Client: The site is a largely nonpolar helical surface, with a few charges at its edge and a glycine-rich tail nearby. How does a nanobody cover it while satisfying the polar groups? The target is a DUF2007 domain-containing protein from Gemmatimonadetes.

Target sequence: MTRSEDMVRVFEAWDESEFLAARLALEADDIPFRVEGEFAPVSWGPTAAAKVLRVPASRHEEARQTLRDALEGGE

Starting nanobody: EVQLVESGGGLVQPGRSLTLSCAASGSTINGKVAGWYRQAPGKQRELVAAIYKGATDYADSVKGRFTISRDNAKNSIYLQMNSLRPEDTALYYCARTGFSAPGGTYWGQGTQVTVSS

Folding the sequences together gives this model.
């Protein structure tokens, strides 16, 4: 079996809308990804923890461009 | 200026269907993540469906009943809502991403969907 490729952080989502939009963009460009973390309940401190999306290192630059194109605002 | 205008809401009986439309102007909806959100009184706004290129995603509560689609020539997205239930009652908003601060997400005014006997 081949070695697992290193998975690198590409996006940090702080709410469900950001997370779903980023995930959809990566799926649309057929970029494999892994999700880490979960949004935290409000028990003792700040209301949220981020979900992190990771992609194979070999796809990192491509994934960054995909997310910029799909998610960033502009005319 | 980017503007999003929703239409197609109304009062319908449970089990019936509606199609919502969202027309964008001032910028293209193509090439960005776009979608439908809804907000019932006293609740947080929630994602219903999103579309980007050929990919779609749906809230679990609407999977199999709702379908999002896009018509790039008309700069529009649609939400086909089948098998409507009272719990689908909400103000439905079209949105297009612009998640970077300060740009933010662009929102429409909302169209009311009421599902009642």
């Amino acid at each position: 079996m081949t070695r697992s490729e290193d998975m690198v952080r590409v996006f940090e989502a702080w709410d469900e809308s950001e997370f779903l939009a980023a995930r959809l963009a990566l799926e649309a460009d057929d970029i494999p990804f892994r999700v880490e973390g979960e949004f935290a309940p409000v028990s003792w401190g700040p209301t949220a923890a981020a979900k992190v999306l990771r992609v194979p290192a070999s796809r990192h630059e491509e994934a960054r461009q995909t997310l910029r194109d799909a998610l960033e605002g502009g005319e | 200026e980017v503007q999003l205008v929703e239409s197609g809401g109304g009062l319908v009986q449970p089990g019936r269907s509606l199609t919502l439309s969202c027309a964008a102007s001032g910028s293209t909806i193509n090439g960005k993540v776009a979608g439908w959100y809804r907000q019932a009184p006293g609740k947080q706004r929630e994602l219903v469906a999103a579309i980007y290129k050929g990919a779609t995603d749906y809230a679990d509560s609407v999977k199999g009943r709702f379908t999002i689609s896009r018509d790039n020539a008309k700069n529009s997205i649609y939400l086909q809502m089948n098998s409507l239930r009272p719990e689908d009652t909400a103000l439905y908003y079209c949105a297009r991403t612009g998640f970077s601060a300060p740009g933010g997400t662009y929102w429409g005014q909302g169209t009311q969907v009421t599902v009642s006997s």

Consultant: The structures here are modelled, so every effect on binding is a prediction and none is a measurement. Numbering runs sequentially along each chain, with no antibody scheme. Each variant is built on the incumbent, the best design so far, and compared with it.

Client: Does S27N+A55P enhance binding to the target?

Consultant: No, it is predicted to reduce binding. In CDR2, Ala55 rests on target Leu24 and Ala28, while proline keeps only Ala28. Binder Lys53 also loses its salt bridge to target Asp29, although binder Asp57 gains contact with target Leu20. Position 27 in CDR1 skims the tail either way. Proline may distort CDR2, but its effect is not isolated.

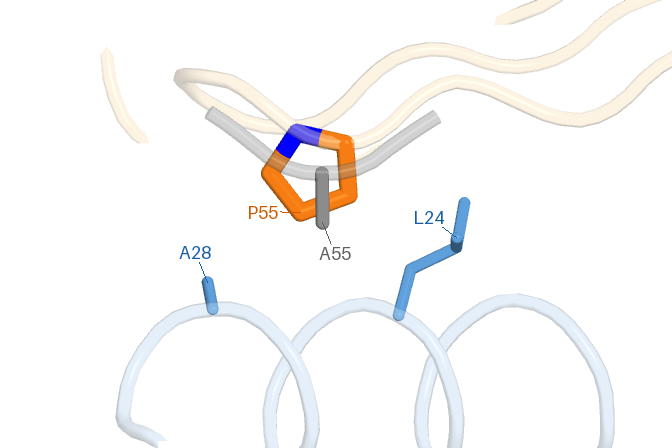
A55P beside target Leu24 and Ala28, with the old side chain gray, the new one orange and target residues blue. The close-ups each come from a single predicted structure, whose polar contacts are dashed; the description keeps to bonds found in a majority of the models.

Client: Does V33R+Y52F strengthen or weaken the complex?

Consultant: It weakens the modelled complex greatly. Val33 in CDR1 sits against target Ala21, Ala70 and Leu71, with a backbone hydrogen bond to Ala70. Tyr52 in CDR2 covers target Leu24, Ala25, Ala28 and Ala70. The variant cannot be placed reliably, so I can only infer that a long, charged arginine suits valine's nonpolar seat poorly.

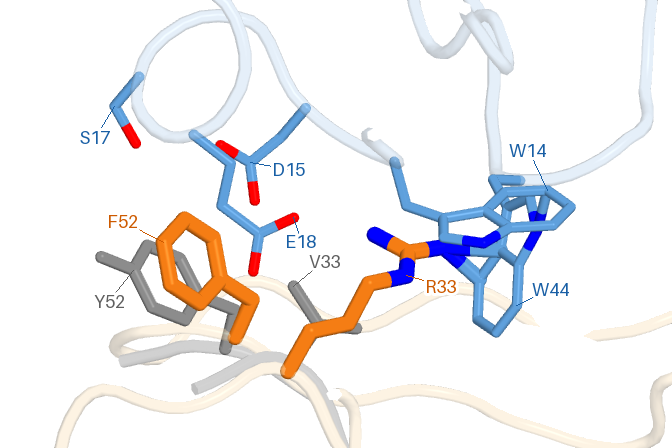
V33R+Y52F, with the old binder laid onto the new pose, near target Trp14, Asp15, Ser17, Glu18 and Trp44.

Client: Is D57W+R96Q likely to gain or lose affinity?

Consultant: Likely neither; predicted affinity holds. Position 57 in CDR2 trades a salt bridge with target Arg23 for packing against target Leu20, perhaps an even exchange. In CDR3, Arg96 only grazes target Gly73, and glutamine finds no lasting partner.

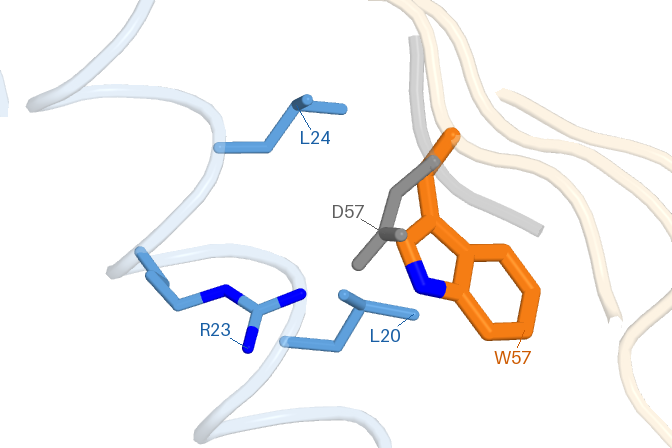
D57W with target Leu20, Arg23 and Leu24.

Client: How would you characterise the binding outcome of K32R+A55P?

Consultant: Impaired binding is the prediction. Lys32 in CDR1 donates hydrogen bonds to the backbone of target Asp69 and Glu72, where a helix ends, and Ala55 lies on target Leu24 and Ala28. The new arrangement is uncertain. Proline again appears in a losing pair, but arginine may also fit that backbone less well.

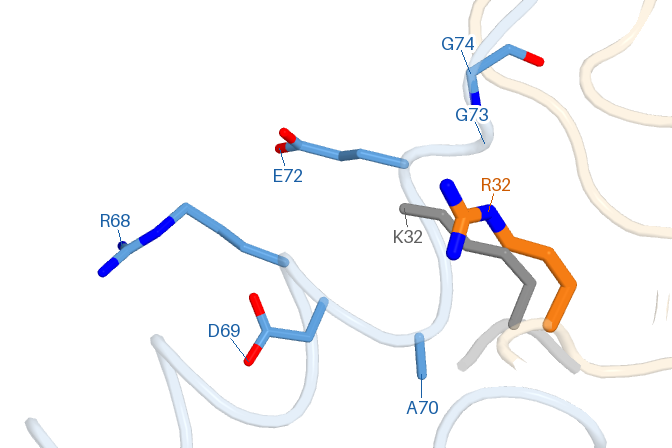
K32R near target Asp69, Ala70, Glu72 and Gly73.

Client: K53V+R96N: keep or toss?

Consultant: Toss; computed binding worsens. Lys53 in CDR2 leans on target Ala28 and pairs with Asp29, whereas Arg96 hardly reaches the target. No dependable pose emerges, but valine cannot form that salt bridge, which may be the cost.

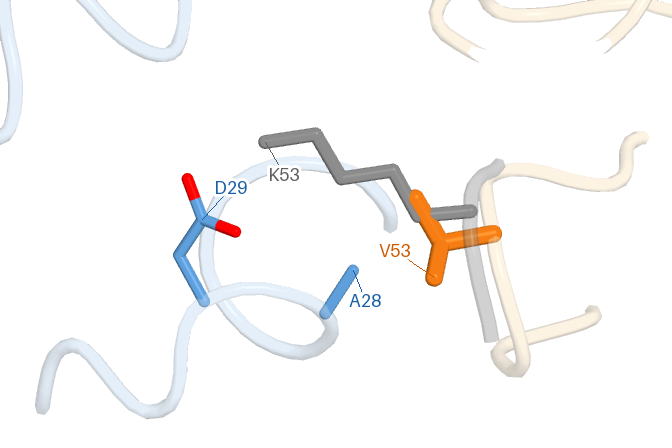
K53V beside target Ala28 and Asp29.

Client: Does S27I+T97A enhance binding?

Consultant: No, predicted binding is unaltered. Position 27 gives up a faint touch on target Glu75. In CDR3, Thr97 brushes target Ala21, Ala70 and Leu71, while alanine settles against Leu71. Neither original side chain seems to contribute much.

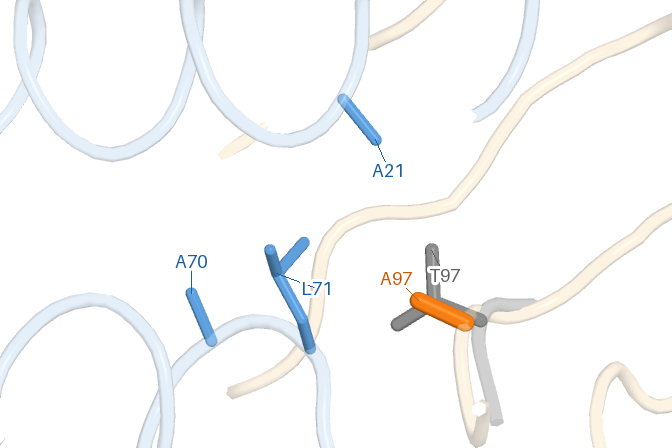
T97A with target Ala21, Ala70 and Leu71.

Client: Does D57Y+G98R strengthen or weaken the complex?

Consultant: Neither, in the model. Tyr57 replaces the salt bridge with glancing contact to target Arg23 and Leu24. Gly98 in CDR3 skims target Leu71, Glu72 and Gly73, and arginine skims only Leu71. The bridge to target Arg23 again looks dispensable.

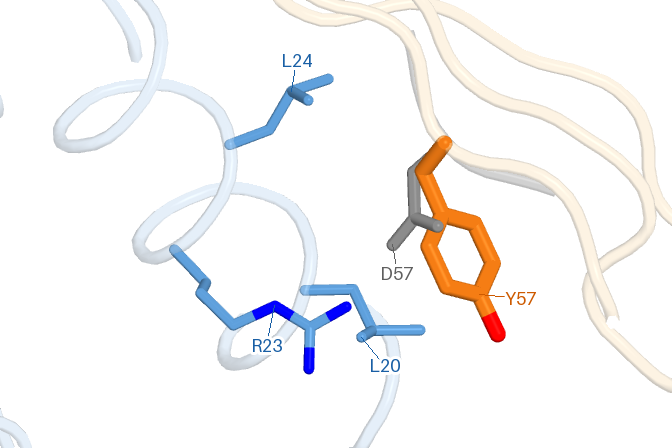
D57Y near target Leu20, Arg23 and Leu24.

Client: Is K53F likely to gain or lose affinity?

Consultant: It is predicted to lose a great deal. This mutation stands alone, so the loss belongs to position 53. Lysine offers target Ala28 a flexible hydrocarbon stem and Asp29 a positive tip. Phenylalanine yields no trustworthy pose; the missing charge, the rigid ring or both could be responsible.

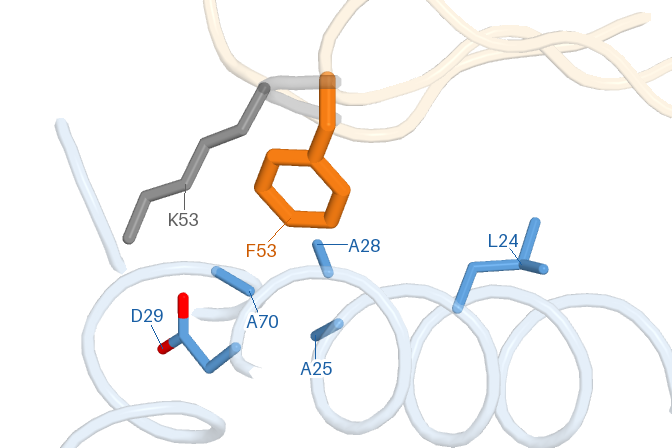
K53F with target Leu24, Ala25, Ala28, Asp29 and Ala70.

Client: Characterise the outcome of F99L.

Consultant: Computed binding is unchanged. Both residues at this CDR3 position pack against target Leu71 and form a backbone hydrogen bond with it, and leucine also reaches target Glu72. An aromatic ring appears unnecessary here.

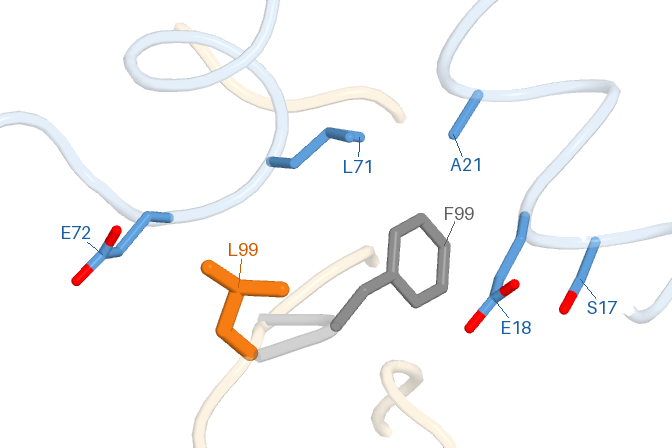
F99L among target Ser17, Glu18, Ala21, Leu71 and Glu72.

Client: T97S: keep or toss?

Consultant: Either; predicted binding is unaffected, so the incumbent stays. Serine turns threonine's loose contacts into a hydrogen bond to the backbone of target Ala70 and packing against Leu71. Binder Phe99 meanwhile loses its packing on that leucine, which may cancel the benefit.

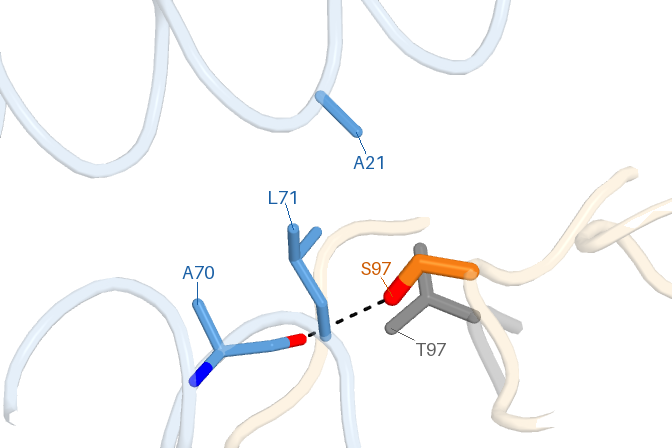
T97S beside target Ala21, Ala70 and Leu71.

Client: Does S27R enhance binding?

Consultant: No, modelled binding stays about level. Serine grazes target Glu75, and arginine grazes Gly73 and Gly74. The added charge finds no salt bridge on this acidic tail, possibly because the tail is mobile.

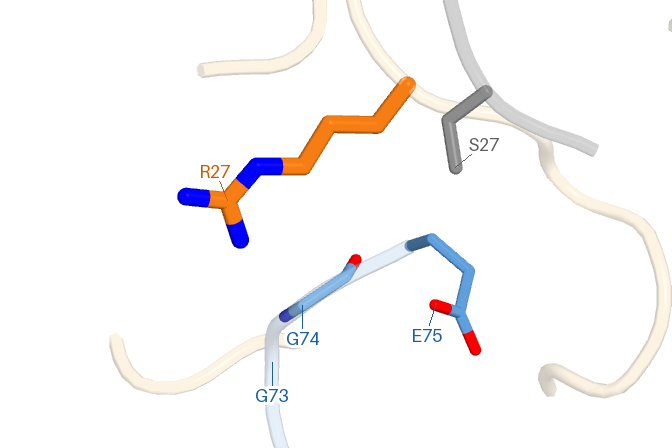
S27R near target Gly73, Gly74 and Glu75.

Client: Does V33L+A55I strengthen or weaken the complex?

Consultant: It is expected to weaken it. Val33 fits against target Ala21, Ala70 and Leu71, and Ala55 against target Leu24 and Ala28. Both replacements remain hydrophobic but are larger, and their placement is unresolved. At least one of these spots probably lacks room for the extra carbon.

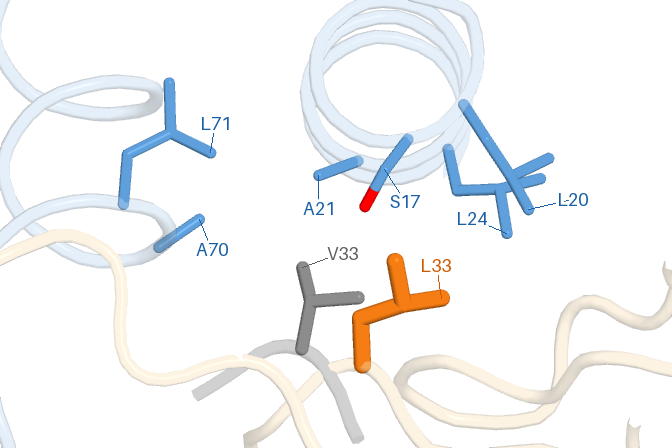
V33L among target Leu20, Ala21, Leu24, Ala70 and Leu71.

Client: Would D57Y+T97W gain or lose affinity?

Consultant: Probably neither, by the prediction. Where threonine makes only light contact, Trp97 lies on target Ala21 and hydrogen-bonds to the backbone of Ser17. Tyr57 exchanges the bridge to target Arg23 for packing on Leu20. The new contacts bring no net gain in this combination.

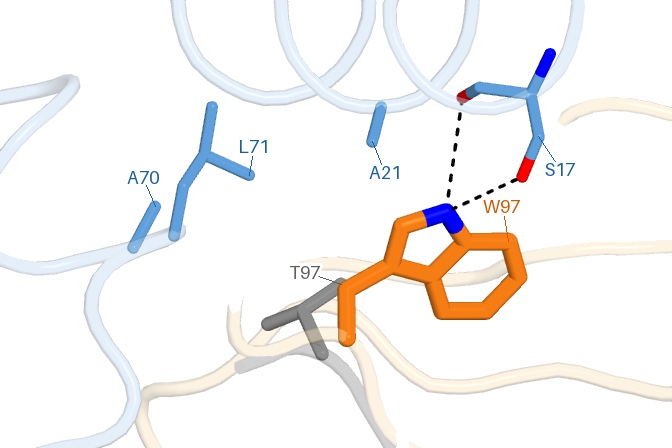
T97W with target Ser17, Ala21, Ala70 and Leu71.

Client: What is the binding outcome of Y52V+T97W?

Consultant: Predicted binding improves, and this becomes the incumbent. Val52 keeps target Leu24 but gives up tyrosine's contacts with Ala25, Ala28 and Ala70. Trp97 covers target Leu20 and Ala21 and hydrogen-bonds to both the backbone and side chain of Ser17. Binder Asp57 also gains packing on target Leu20. A smaller residue at 52 may let the indole settle better, but the previous tryptophan variant also differs at 57, so neither mutation earns sole credit.

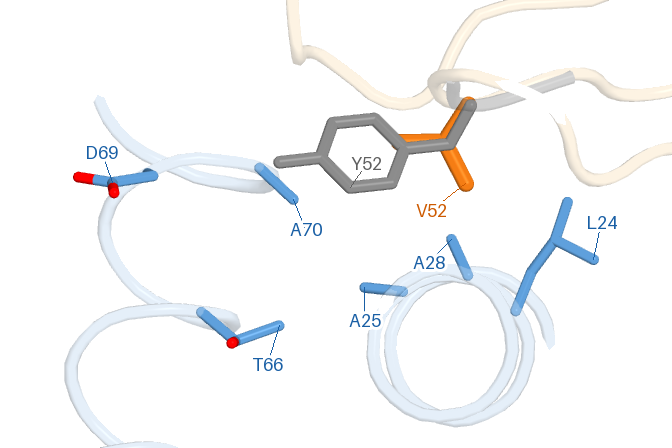
Y52V near target Leu24, Ala25, Ala28 and Ala70.

Client: G98N+F99L, on that incumbent: keep or toss?

Consultant: Keep; computed binding improves, and both mutations carry forward. Gly98 only brushes target Leu71, whereas asparagine hydrogen-bonds to the backbone of target Gly73. Leu99 preserves phenylalanine's contacts with target Phe11, Glu18 and Leu71, including the backbone bond. The new amide is a plausible cause, but F99L alone is neutral on a different background and could contribute here.

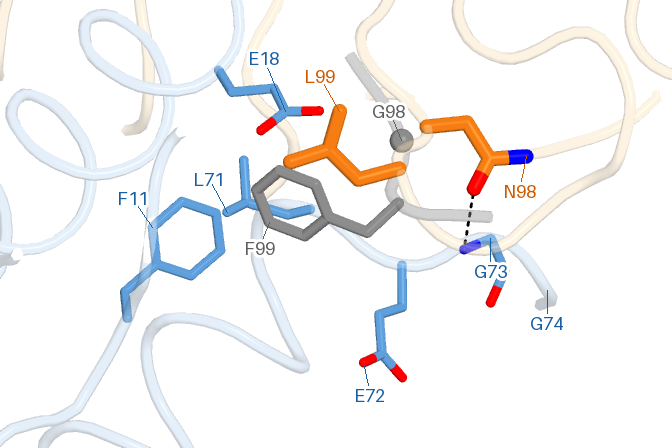
G98N+F99L with target Phe11, Glu18, Leu71, Glu72 and Gly73.

Client: Does T105L enhance binding?

Consultant: Yes, it enhances predicted binding and joins the incumbent. Thr105 in CDR3 has no persistent target contact, and leucine only just reaches target Ser17, while binder Ser100 loses its packing on target Glu72. These contacts do not explain the gain.

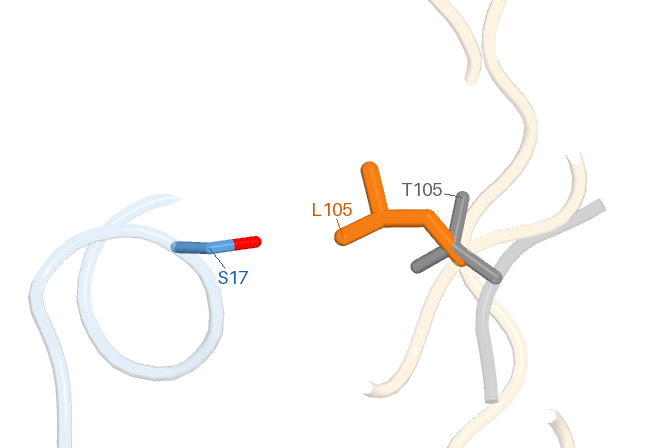
T105L beside target Ser17.

Client: Does W97L strengthen or weaken the complex?

Consultant: It weakens it sharply in the model. Leucine keeps target Ala21 but loses Leu20 and the hydrogen bonds to Ser17. Binder framework Tyr37 picks up a hydrogen bond to that serine without making up the difference. This isolates the value of Trp97 in the incumbent, probably as a broad nonpolar ring that also carries a hydrogen-bond donor.

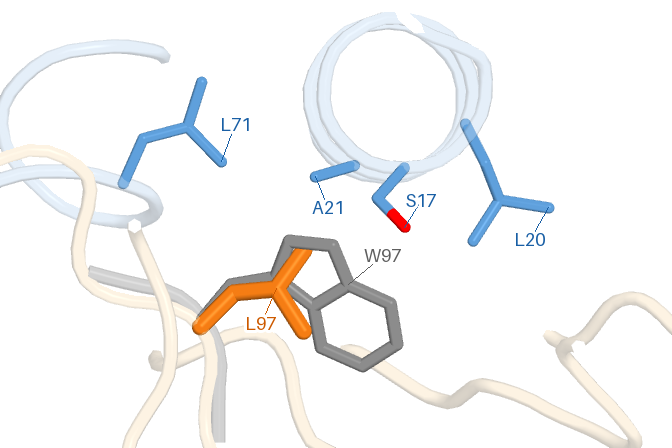
W97L with target Ser17, Leu20, Ala21 and Leu71.

Client: Is N98Y+L99P likely to gain or lose affinity?

Consultant: A large loss is predicted. In this incumbent Asn98 only skims target Leu71 and Gly73, while tyrosine packs against Glu72 and Gly73, and binder Ala50 gains target Leu20. Pro99 still touches target Leu71 but loses the backbone bond to it and the contact with Phe11. Proline has no backbone NH to donate and restricts the loop, making it the likelier culprit, though tyrosine is not cleared.

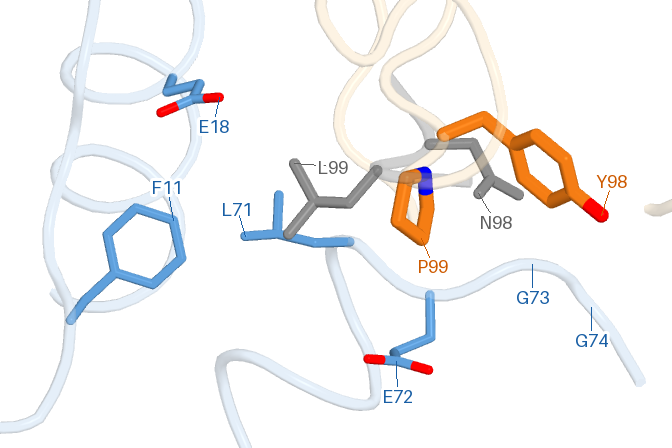
N98Y+L99P near target Phe11, Glu18, Leu71, Glu72 and Gly73.

Client: Characterise the outcome of K32Y+W97S.

Consultant: Modelled binding is severely impaired, with no reliable placement of the binder. The mutations remove the lysine that bonds to the backbone of target Asp69 and Glu72 and rests on Ala70, along with the indole spanning target Ser17, Leu20 and Ala21. Given W97L, losing tryptophan could be enough, so the share due to Tyr32 is unknown.

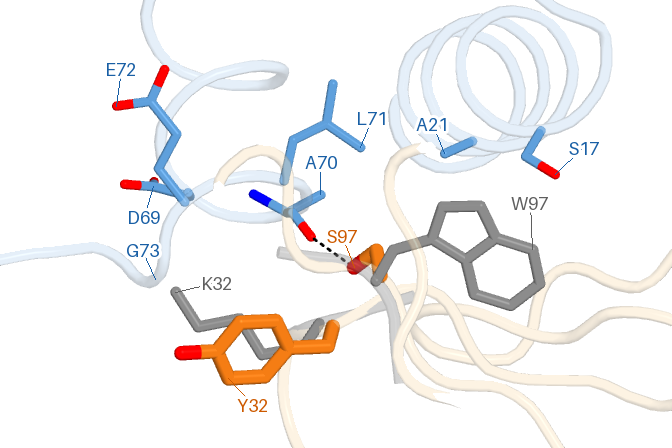
K32Y+W97S with target Ser17, Ala21, Asp69, Ala70, Leu71 and Glu72.

Client: Which design ranks best overall?

Consultant: The one carrying Y52V+T97W+G98N+F99L+T105L. It is predicted to bind far better than the start, and its interface is modelled with confidence.

Final sequence: EVQLVESGGGLVQPGRSLTLSCAASGSTINGKVAGWYRQAPGKQRELVAAIVKGATDYADSVKGRFTISRDNAKNSIYLQMNSLRPEDTALYYCARWNLSAPGGLYWGQGTQVTVSS

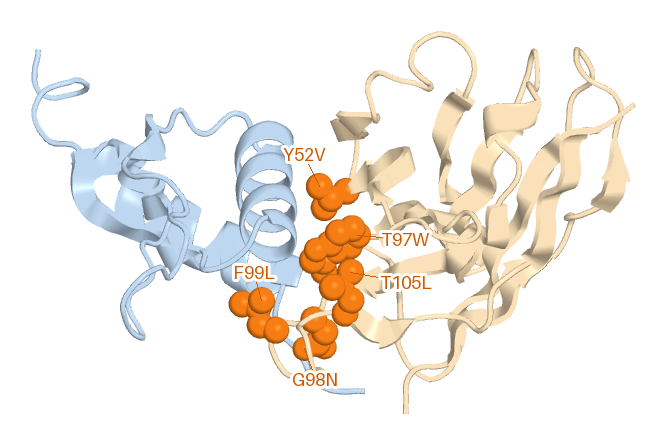
The whole final complex, with the target pale blue, the binder pale orange and side chains that differ from the start as orange spheres.

Client: What does this target want from a binder?

Consultant: The predictions favor closely fitted nonpolar side chains with polar anchors around them. The clearest cases are binder Trp97, over target Ser17, Leu20 and Ala21, and binder Lys53, paired with target Asp29. Position 99 accepts leucine or phenylalanine, with its backbone bonded to target Leu71.

Paired mutations give less direct support for compact binder residues, Val33, Val52 and Ala55, on the target's leucine and alanine surface, and for Lys32 at the end of the target helix. Asn98 and Leu105 belong to the favored design, though they make little contact in it. Binder positions 27 and 57 look tolerant.

The predictions argue against shrinking Trp97 or putting a hydrophobic residue at 53 and, more tentatively, against proline at 55 or 99, extra bulk at 33 or 55, and charge at 33.